Design review of a minibinder against the Nup98-Nup96 peptidase S59 domain

The binder covered a mixed surface on the peptidase S59 domain of the Drosophila melanogaster nuclear pore complex protein Nup98-Nup96. The site comprised an exposed strand, the charged loops at either end of it, and a neighboring hydrophobic patch built from strand and helix side chains.

Target sequence: RVGYYTIPSLDDLRSYLAEDGSCVVPNFTVGREGYGNVFFGKEMDVAGLNLDEIVHFRNKEIIIYPDDENKPPIGQGLNRDAQVTLDQVWPLDKTKHEAIKDPQRLLEMDWEGKLRRVCDKNDTRFIEYRPETGSWVFRVKHF

Starting minibinder, 65 residues: MKIVIIFKDDEERRRFERVYREFLRERGEEFDRSNISELPEEHAEYLKRKYGFKYGKHSGPIIRV

Backbone model:
């Protein structure tokens, strides 16, 4: 899929492939350019994962395992503790059809407070908001 | 459970948005341009039957604004 990437890259993942077919990787990241990324800080086996089916970055949104029938138990696959960054997350000025990026306007409307409330609603932990890139960073326990 | 439409690519997503916007308009409803990762199951079943769109039933978080 266009714009999706991993760290380590798909080519570099070959160096982690073991004889038993496992592929245990530290600090695995899957992302989509211009949308965001998901960072997994602990070593995990990524062998056999179909990332195109599992990971979906959409406009200001992340969905991992969109169908529960394909979701593994907590602690397996990508269904684990992770740090999510969503980029270009700015409120929309509906009159002008433009993103509101001005730091003073973002502060006056308490945009970070809105993002914190969304985190609370989803039982996730807000980490930070970077207005320059519209980057909303939070931690999830699982998907 | 939330109903999530599953897209192969951006072309399929754009096609879905056009179709669902018209479906909602005909019922006197407005399409939310942000996202459509949470729609009534009866809408998803209709769209699956008529247009072939796939959907999943998702119990985890859908983090969005």
């Amino acid at each position: 899929r266009v714009g999706y990437y991993t760290i380590p890259s798909l080519d570099d993942l070959r160096s982690y492939l073991a004889e038993d077919g496992s592929c245990v990787v530290p600090n695995f990241t899957v992302g989509r350019e211009g949308y965001g990324n998901v960072f997994f800080g602990k070593e995990m086996d990524v062998a056999g994962l179909n990332l195109d089916e599992i990971v979906h970055f959409r406009n200001k949104e992340i969905i991992i395992y969109p169908d529960d029938e394909n979701k593994p138990p907590i602690g397996q696959g990508l269904n684990r503790d992770a740090q999510v960054t969503l980029d270009q997350v700015w409120p929309l000025d509906k009159t002008k059809h433009e993103a509101i990026k001005d730091p003073q306007r973002l502060l006056e409307m308490d945009w970070e407070g809105k993002l914190r409330r969304v985190c609370d609603k989803n039982d996730t932990r807000f980490i930070e908001y970077r207005p320059e890139t519209g980057s909303w960073v939070f931690r999830v326990k699982h998907f | 459970m939330k109903i999530v439409i599953i897209f192969k690519d951006d072309e399929e997503r754009r096609r879905f948005e056009r179709v669902y916007r018209e479906f909602l308009r005909e019922r006197g409803e407005e399409f939310d341009r942000s996202n459509i990762s949470e729609l009534p199951e009866e809408h998803a079943e209709y769209l699956k039957r008529k247009y072939g769109f796939k959907y999943g039933k998702h119990s985890g978080p859908i983090i969005r604004v």

All structures and binding effects described here were computed predictions rather than measurements.

In the starting model, the binder's second strand and C-terminal loop ran along the target from Asp68 back to Lys60. Binder Ile63 paired its backbone with target Ile62, and binder Ile63 and Val65 lay against the target's aromatic residues. Elsewhere, binder Phe7 rested on target Arg58, and binder Asp10 formed a salt bridge with target Arg32. Each variant made one swap in the binder and was compared with the working design, the best one up to that point.

Variant 1. With Pro61→Asp, the binder was predicted to bind the target far worse. The proline, in the C-terminal loop, had rested against target Phe143, whereas the aspartate variant could not be placed reliably on the target. Trading a rigid, nonpolar ring for a charged side chain may have both loosened the loop and removed useful packing. Proline was retained.

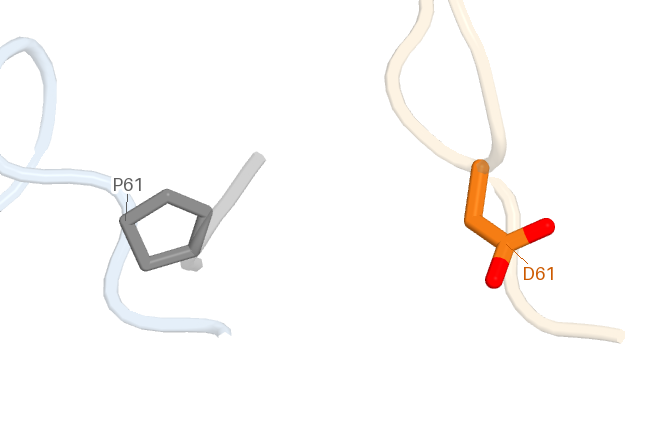
Pro61→Asp is shown with the old binder laid onto the new pose, the old side chain gray and the new one orange; target residues, blue in close-ups, are too distant to be drawn here. The close-ups each come from a single predicted structure, whose polar contacts are dashed; the text follows the consensus of the predictions, so the two can differ.

Variant 2. The Val4→Met variant's predicted affinity sank below that of the working design. Valine, in the first strand, had only grazed target Arg58, Ile63 and Pro66. With methionine there was no dependable model of the complex, so a poor fit for the longer side chain was only a possible explanation. The swap was dropped.

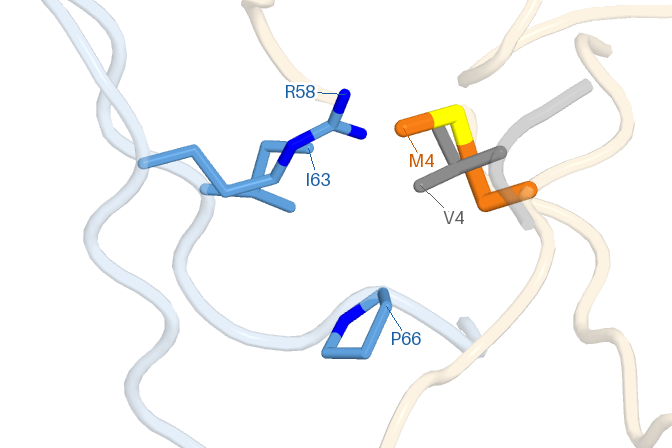
Val4→Met is shown with target Arg58, Ile63 and Pro66.

Variant 3. For Lys57→Glu, the computed effect on binding was unfavorable. This second-strand position kept its backbone hydrogen bond with target Asp68, but binder Ser37 lost a hydrogen bond to target Glu61. An acidic side chain near target Asp67 and Asp68 plausibly introduced repulsion. Lysine stayed in the working design.

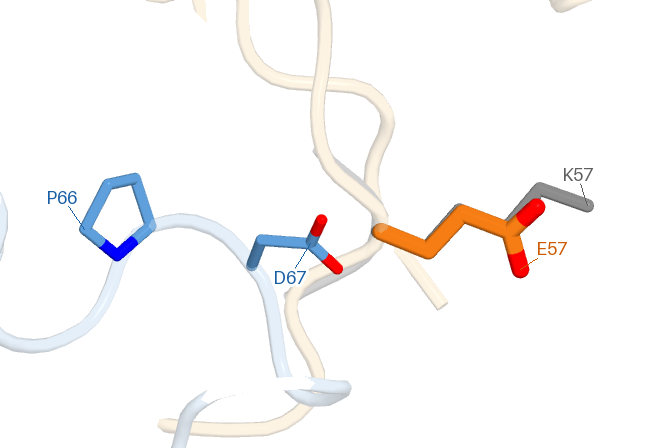
Lys57→Glu is shown beside target Pro66 and Asp67.

Variant 4. His58→Lys appeared to improve binding in the model. Histidine, in the second strand, had touched target Pro66 and hydrogen-bonded to the backbone of target Tyr65. Lysine kept both interactions, added packing against target Ile63 and bonded to the backbone of target Ile64. Its longer reach seemed to outweigh both the like charge of nearby target Lys71 and the loss of binder Ser59's hydrogen bond to that residue. The swap was carried forward.

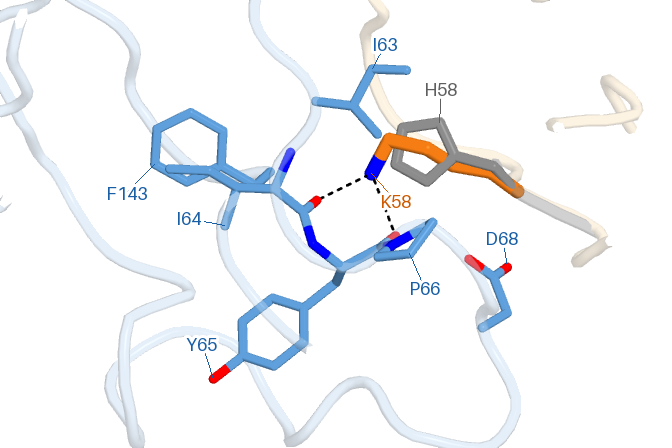
His58→Lys is shown with target Ile63, Ile64, Tyr65, Pro66, Asp68 and Phe143.

Variant 5. When Val4→Phe was made, the binder was expected to bind far worse. In the working design, this first-strand valine now sat against target Ile63 and Pro66; with phenylalanine, no trustworthy binding arrangement emerged. Together with the methionine result, this suggested that the position had little room for a larger side chain. Valine was kept.

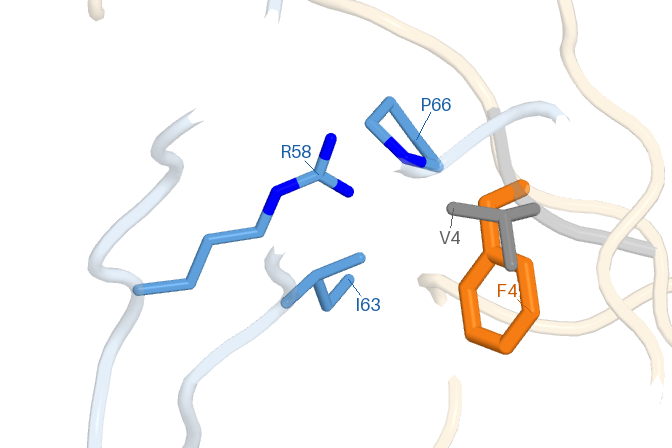
Val4→Phe is shown with target Arg58, Ile63 and Pro66.

Variant 6. The Lys57→His variant's modelled affinity stayed about level with that of the working design. Histidine preserved the backbone pairing with target Asp68 and added a hydrogen bond from its backbone to target Asp67. Binder Ser59 regained its bond to target Lys71 and binder Pro61 met target Asn122, while binder Ile62 lost contact with target Glu61. These exchanges brought no clear net benefit, and the swap was not adopted.

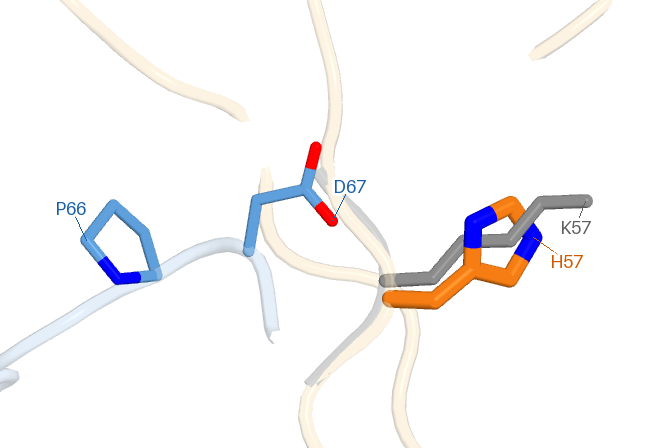
Lys57→His is shown beside target Pro66 and Asp67.

Variant 7. The predicted effect of Lys58→Leu on binding was unfavorable. Leucine touched only target Pro66, giving up lysine's contact with target Ile63 and its hydrogen bonds to the target backbone. Binder Val4 also came away from target Ile63 and Pro66, and binder Pro61 traded target Phe143 for Asn122. New hydrogen bonds from binder Asn35 and Ile36 to target Asn59 and Arg58, respectively, evidently did not compensate. The shorter, branched side chain probably lacked the necessary reach, and lysine remained.

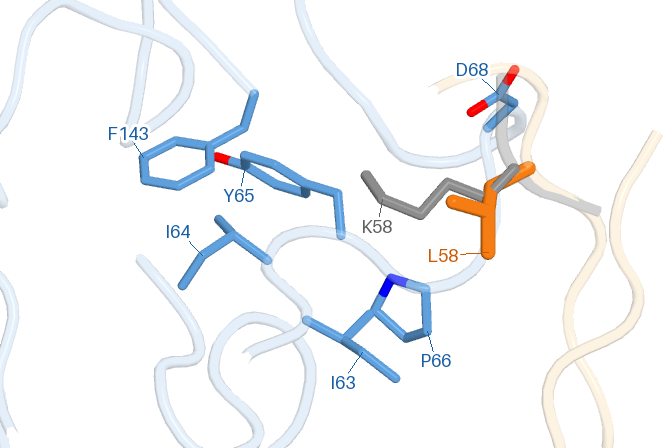
Lys58→Leu is shown with target Ile63, Ile64, Tyr65, Pro66, Asp68 and Phe143.

Variant 8. Lys57→Arg appeared to improve predicted binding slightly. Arginine made the same backbone hydrogen bond with target Asp68 as lysine had, and binder Val4 lost its contact with target Pro66. The contacts did not explain the small gain, although arginine's broadly spread positive charge may have suited the acidic target loop. Arg57 entered the working design.

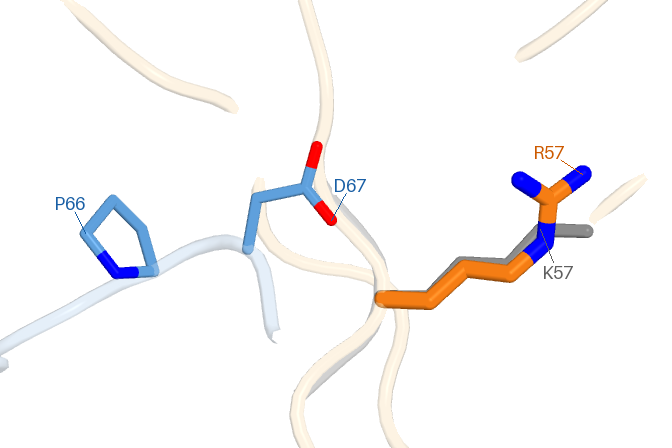
Lys57→Arg is shown beside target Pro66 and Asp67.

Variant 9. With Val65→Tyr, the binder was predicted to bind about equally well. This terminal residue kept its backbone pairing with target Lys60 and its packing on target Lys60 and Trp136, but exchanged target Trp111, Leu115 and Val118 for Leu86 and Val89. Hydrogen bonds appeared from binder Ser37 to target Arg58 and from binder Arg57 to target Asp67, while binder Ile62 left target Glu61. One set of hydrophobic partners seemed to substitute for another. Valine stayed.

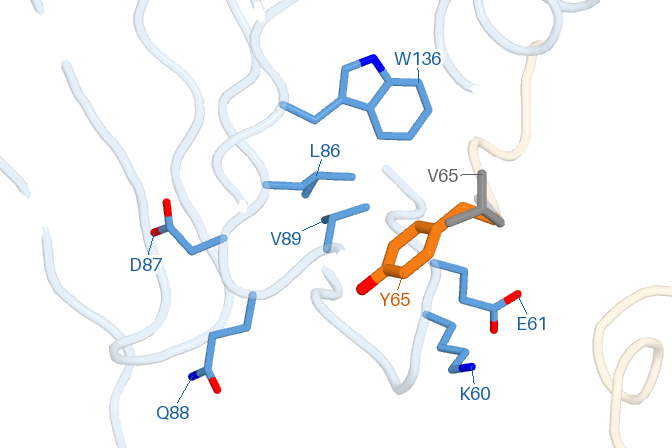
Val65→Tyr is shown among target residues including Lys60, Leu86, Val89 and Trp136.

Variant 10. The Lys58→Met variant's computed affinity rose above that of the working design. Methionine lay against target Ile63 and Pro66, as lysine had, but lacked both the hydrogen bonds to the target backbone and the positive charge near target Lys71. Binder Val4 regained target Pro66, and binder Ser37 bonded to target Arg58. Binder Pro61 shifted from target Phe143 to Asn122, which binder Ile63 no longer touched. Alongside histidine and leucine, the result suggested that a long, unbranched side chain suited this spot, preferably an uncharged one. Met58 was carried forward.

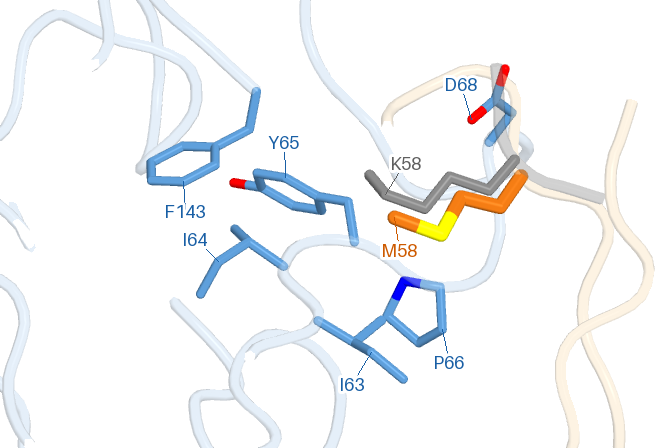
Lys58→Met is shown with target Ile63, Ile64, Tyr65, Pro66, Asp68 and Phe143.

Variant 11. For Ile5→Gln, the modelled effect on binding was unfavorable. The backbone of this first-strand residue still hydrogen-bonded to target Arg58. However, binder Arg13 now lay against that same arginine, bringing like charges together, and binder Val65 exchanged packing on target Lys60 for Lys114. Losing a hydrophobic, strand-favoring side chain may have disturbed the binder's own packing. Isoleucine was retained.

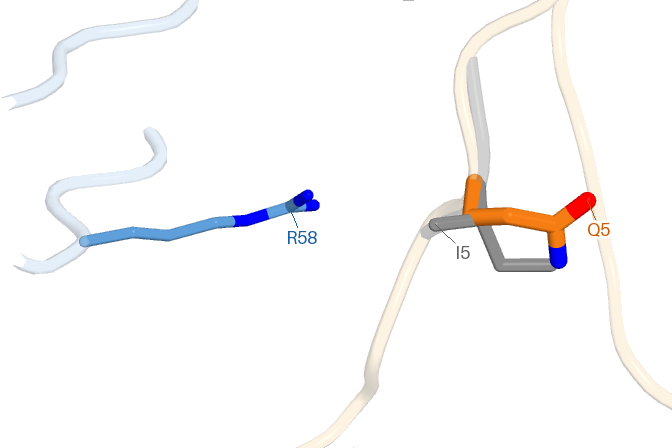
Ile5→Gln is shown with target Arg58.

Variant 12. Lys8→Glu appeared to have essentially no effect on predicted binding. Either side chain at this loop position only brushed target Arg1, which probably explained why reversing the charge mattered so little. Binder Arg13 again approached target Arg58, so that pairing alone was unlikely to account for the previous variant's loss. The working design was unchanged.

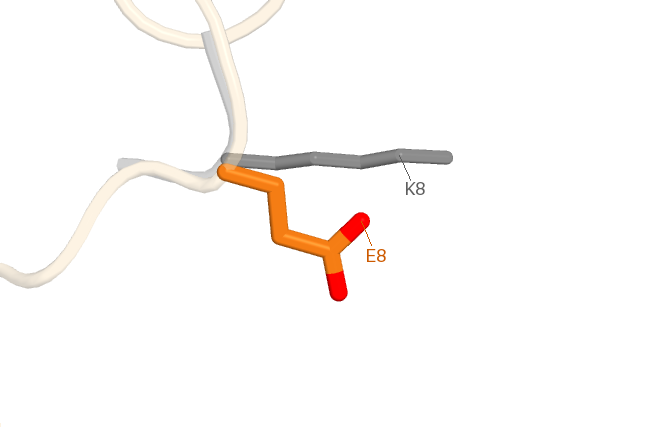
Lys8→Glu is shown with no target residue near enough to be drawn.

Variant 13. When Val65→Gln was made, the binder was expected to bind far worse. The terminal valine had paired with the backbone of target Lys60 and nestled against target Lys60, Trp111, Val118 and Trp136. The glutamine variant's position on the target was uncertain. Since tyrosine had been tolerated, the likely problem was a polar amide on a hydrophobic patch, rather than size. The swap was discarded.

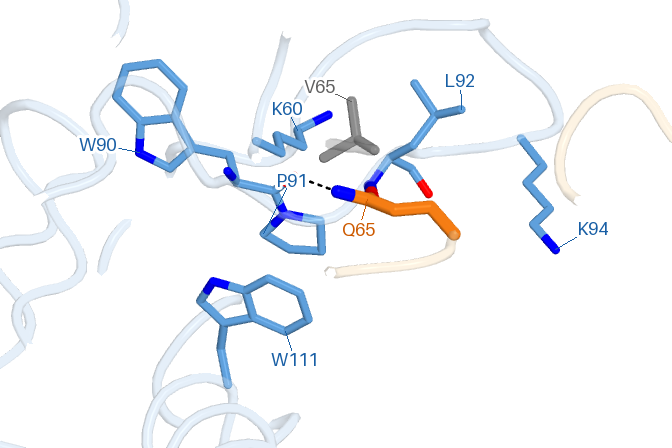
Val65→Gln is shown with the old binder laid onto the new pose, near target Lys60, Trp90, Pro91, Leu92, Lys94 and Trp111.

Variant 14. The Ile62→Val variant's predicted affinity sank far below that of the working design. Although one carbon smaller, this C-terminal loop residue still touched target Glu61 and Ile63. Binder Val4 lost target Ile63, and binder Ser37 lost its hydrogen bonds to target Arg58 and Glu61. Meanwhile, binder Arg33, Ser59 and Ile63 gained contacts with target Asn59, Lys71 and Asn122, respectively. Looser packing may have shifted the interface, but the contacts did not readily explain so large a loss. Isoleucine stayed.

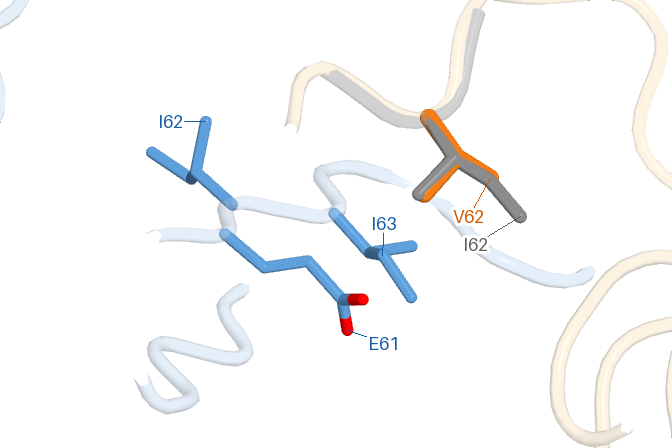
Ile62→Val in the binder is shown with target Glu61, Ile62 and Ile63.

Variant 15. The computed effect of Arg57→Tyr on binding was roughly neutral. Tyrosine kept the backbone pairing with target Asp68 and added one with target Pro66, while binder Pro61 and Ile62 lost contact with target Asn122 and Glu61, respectively. A positive charge therefore seemed dispensable at a position that engaged the target mainly through its backbone. Arginine was kept.

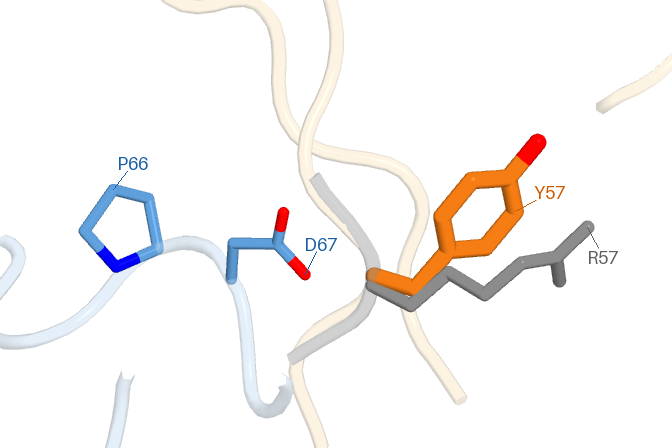
Arg57→Tyr is shown beside target Pro66 and Asp67.

The best design overall was variant 10, which differed from the start by Lys57→Arg/His58→Met. It was predicted to bind far better than the starting binder, and its interface was modelled with confidence.

Final sequence: MKIVIIFKDDEERRRFERVYREFLRERGEEFDRSNISELPEEHAEYLKRKYGFKYGRMSGPIIRV

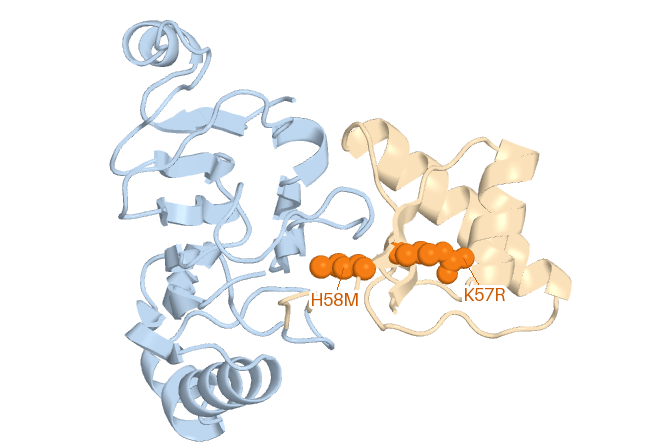
The whole final complex is shown with the target pale blue, the binder pale orange and the side chains changed by Lys57→Arg/His58→Met as orange spheres.

For this target, the predictions favored backbone hydrogen bonds from binder positions 57, 63 and 65 to target Asp68, Ile62 and Lys60, respectively, supported by closely fitted nonpolar side chains. Binder position 58 did best with long, uncharged methionine against target Ile63 and Pro66. Binder position 57 accepted basic or aromatic residues, with arginine slightly ahead of lysine. The binder's C-terminal loop favored proline at 61, isoleucine at 62 and a residue with a hydrophobic surface, valine or tyrosine, at 65. Binder Ile63, against target Trp136 and Phe138, was never varied. In the binder's first strand, the predictions favored compact valine at 4 and hydrophobic isoleucine at 5. They argued against acidic residues at binder positions 57 and 61, glutamine at 5 and 65, larger side chains at 4, leucine at 58 and even the small trim to valine at 62.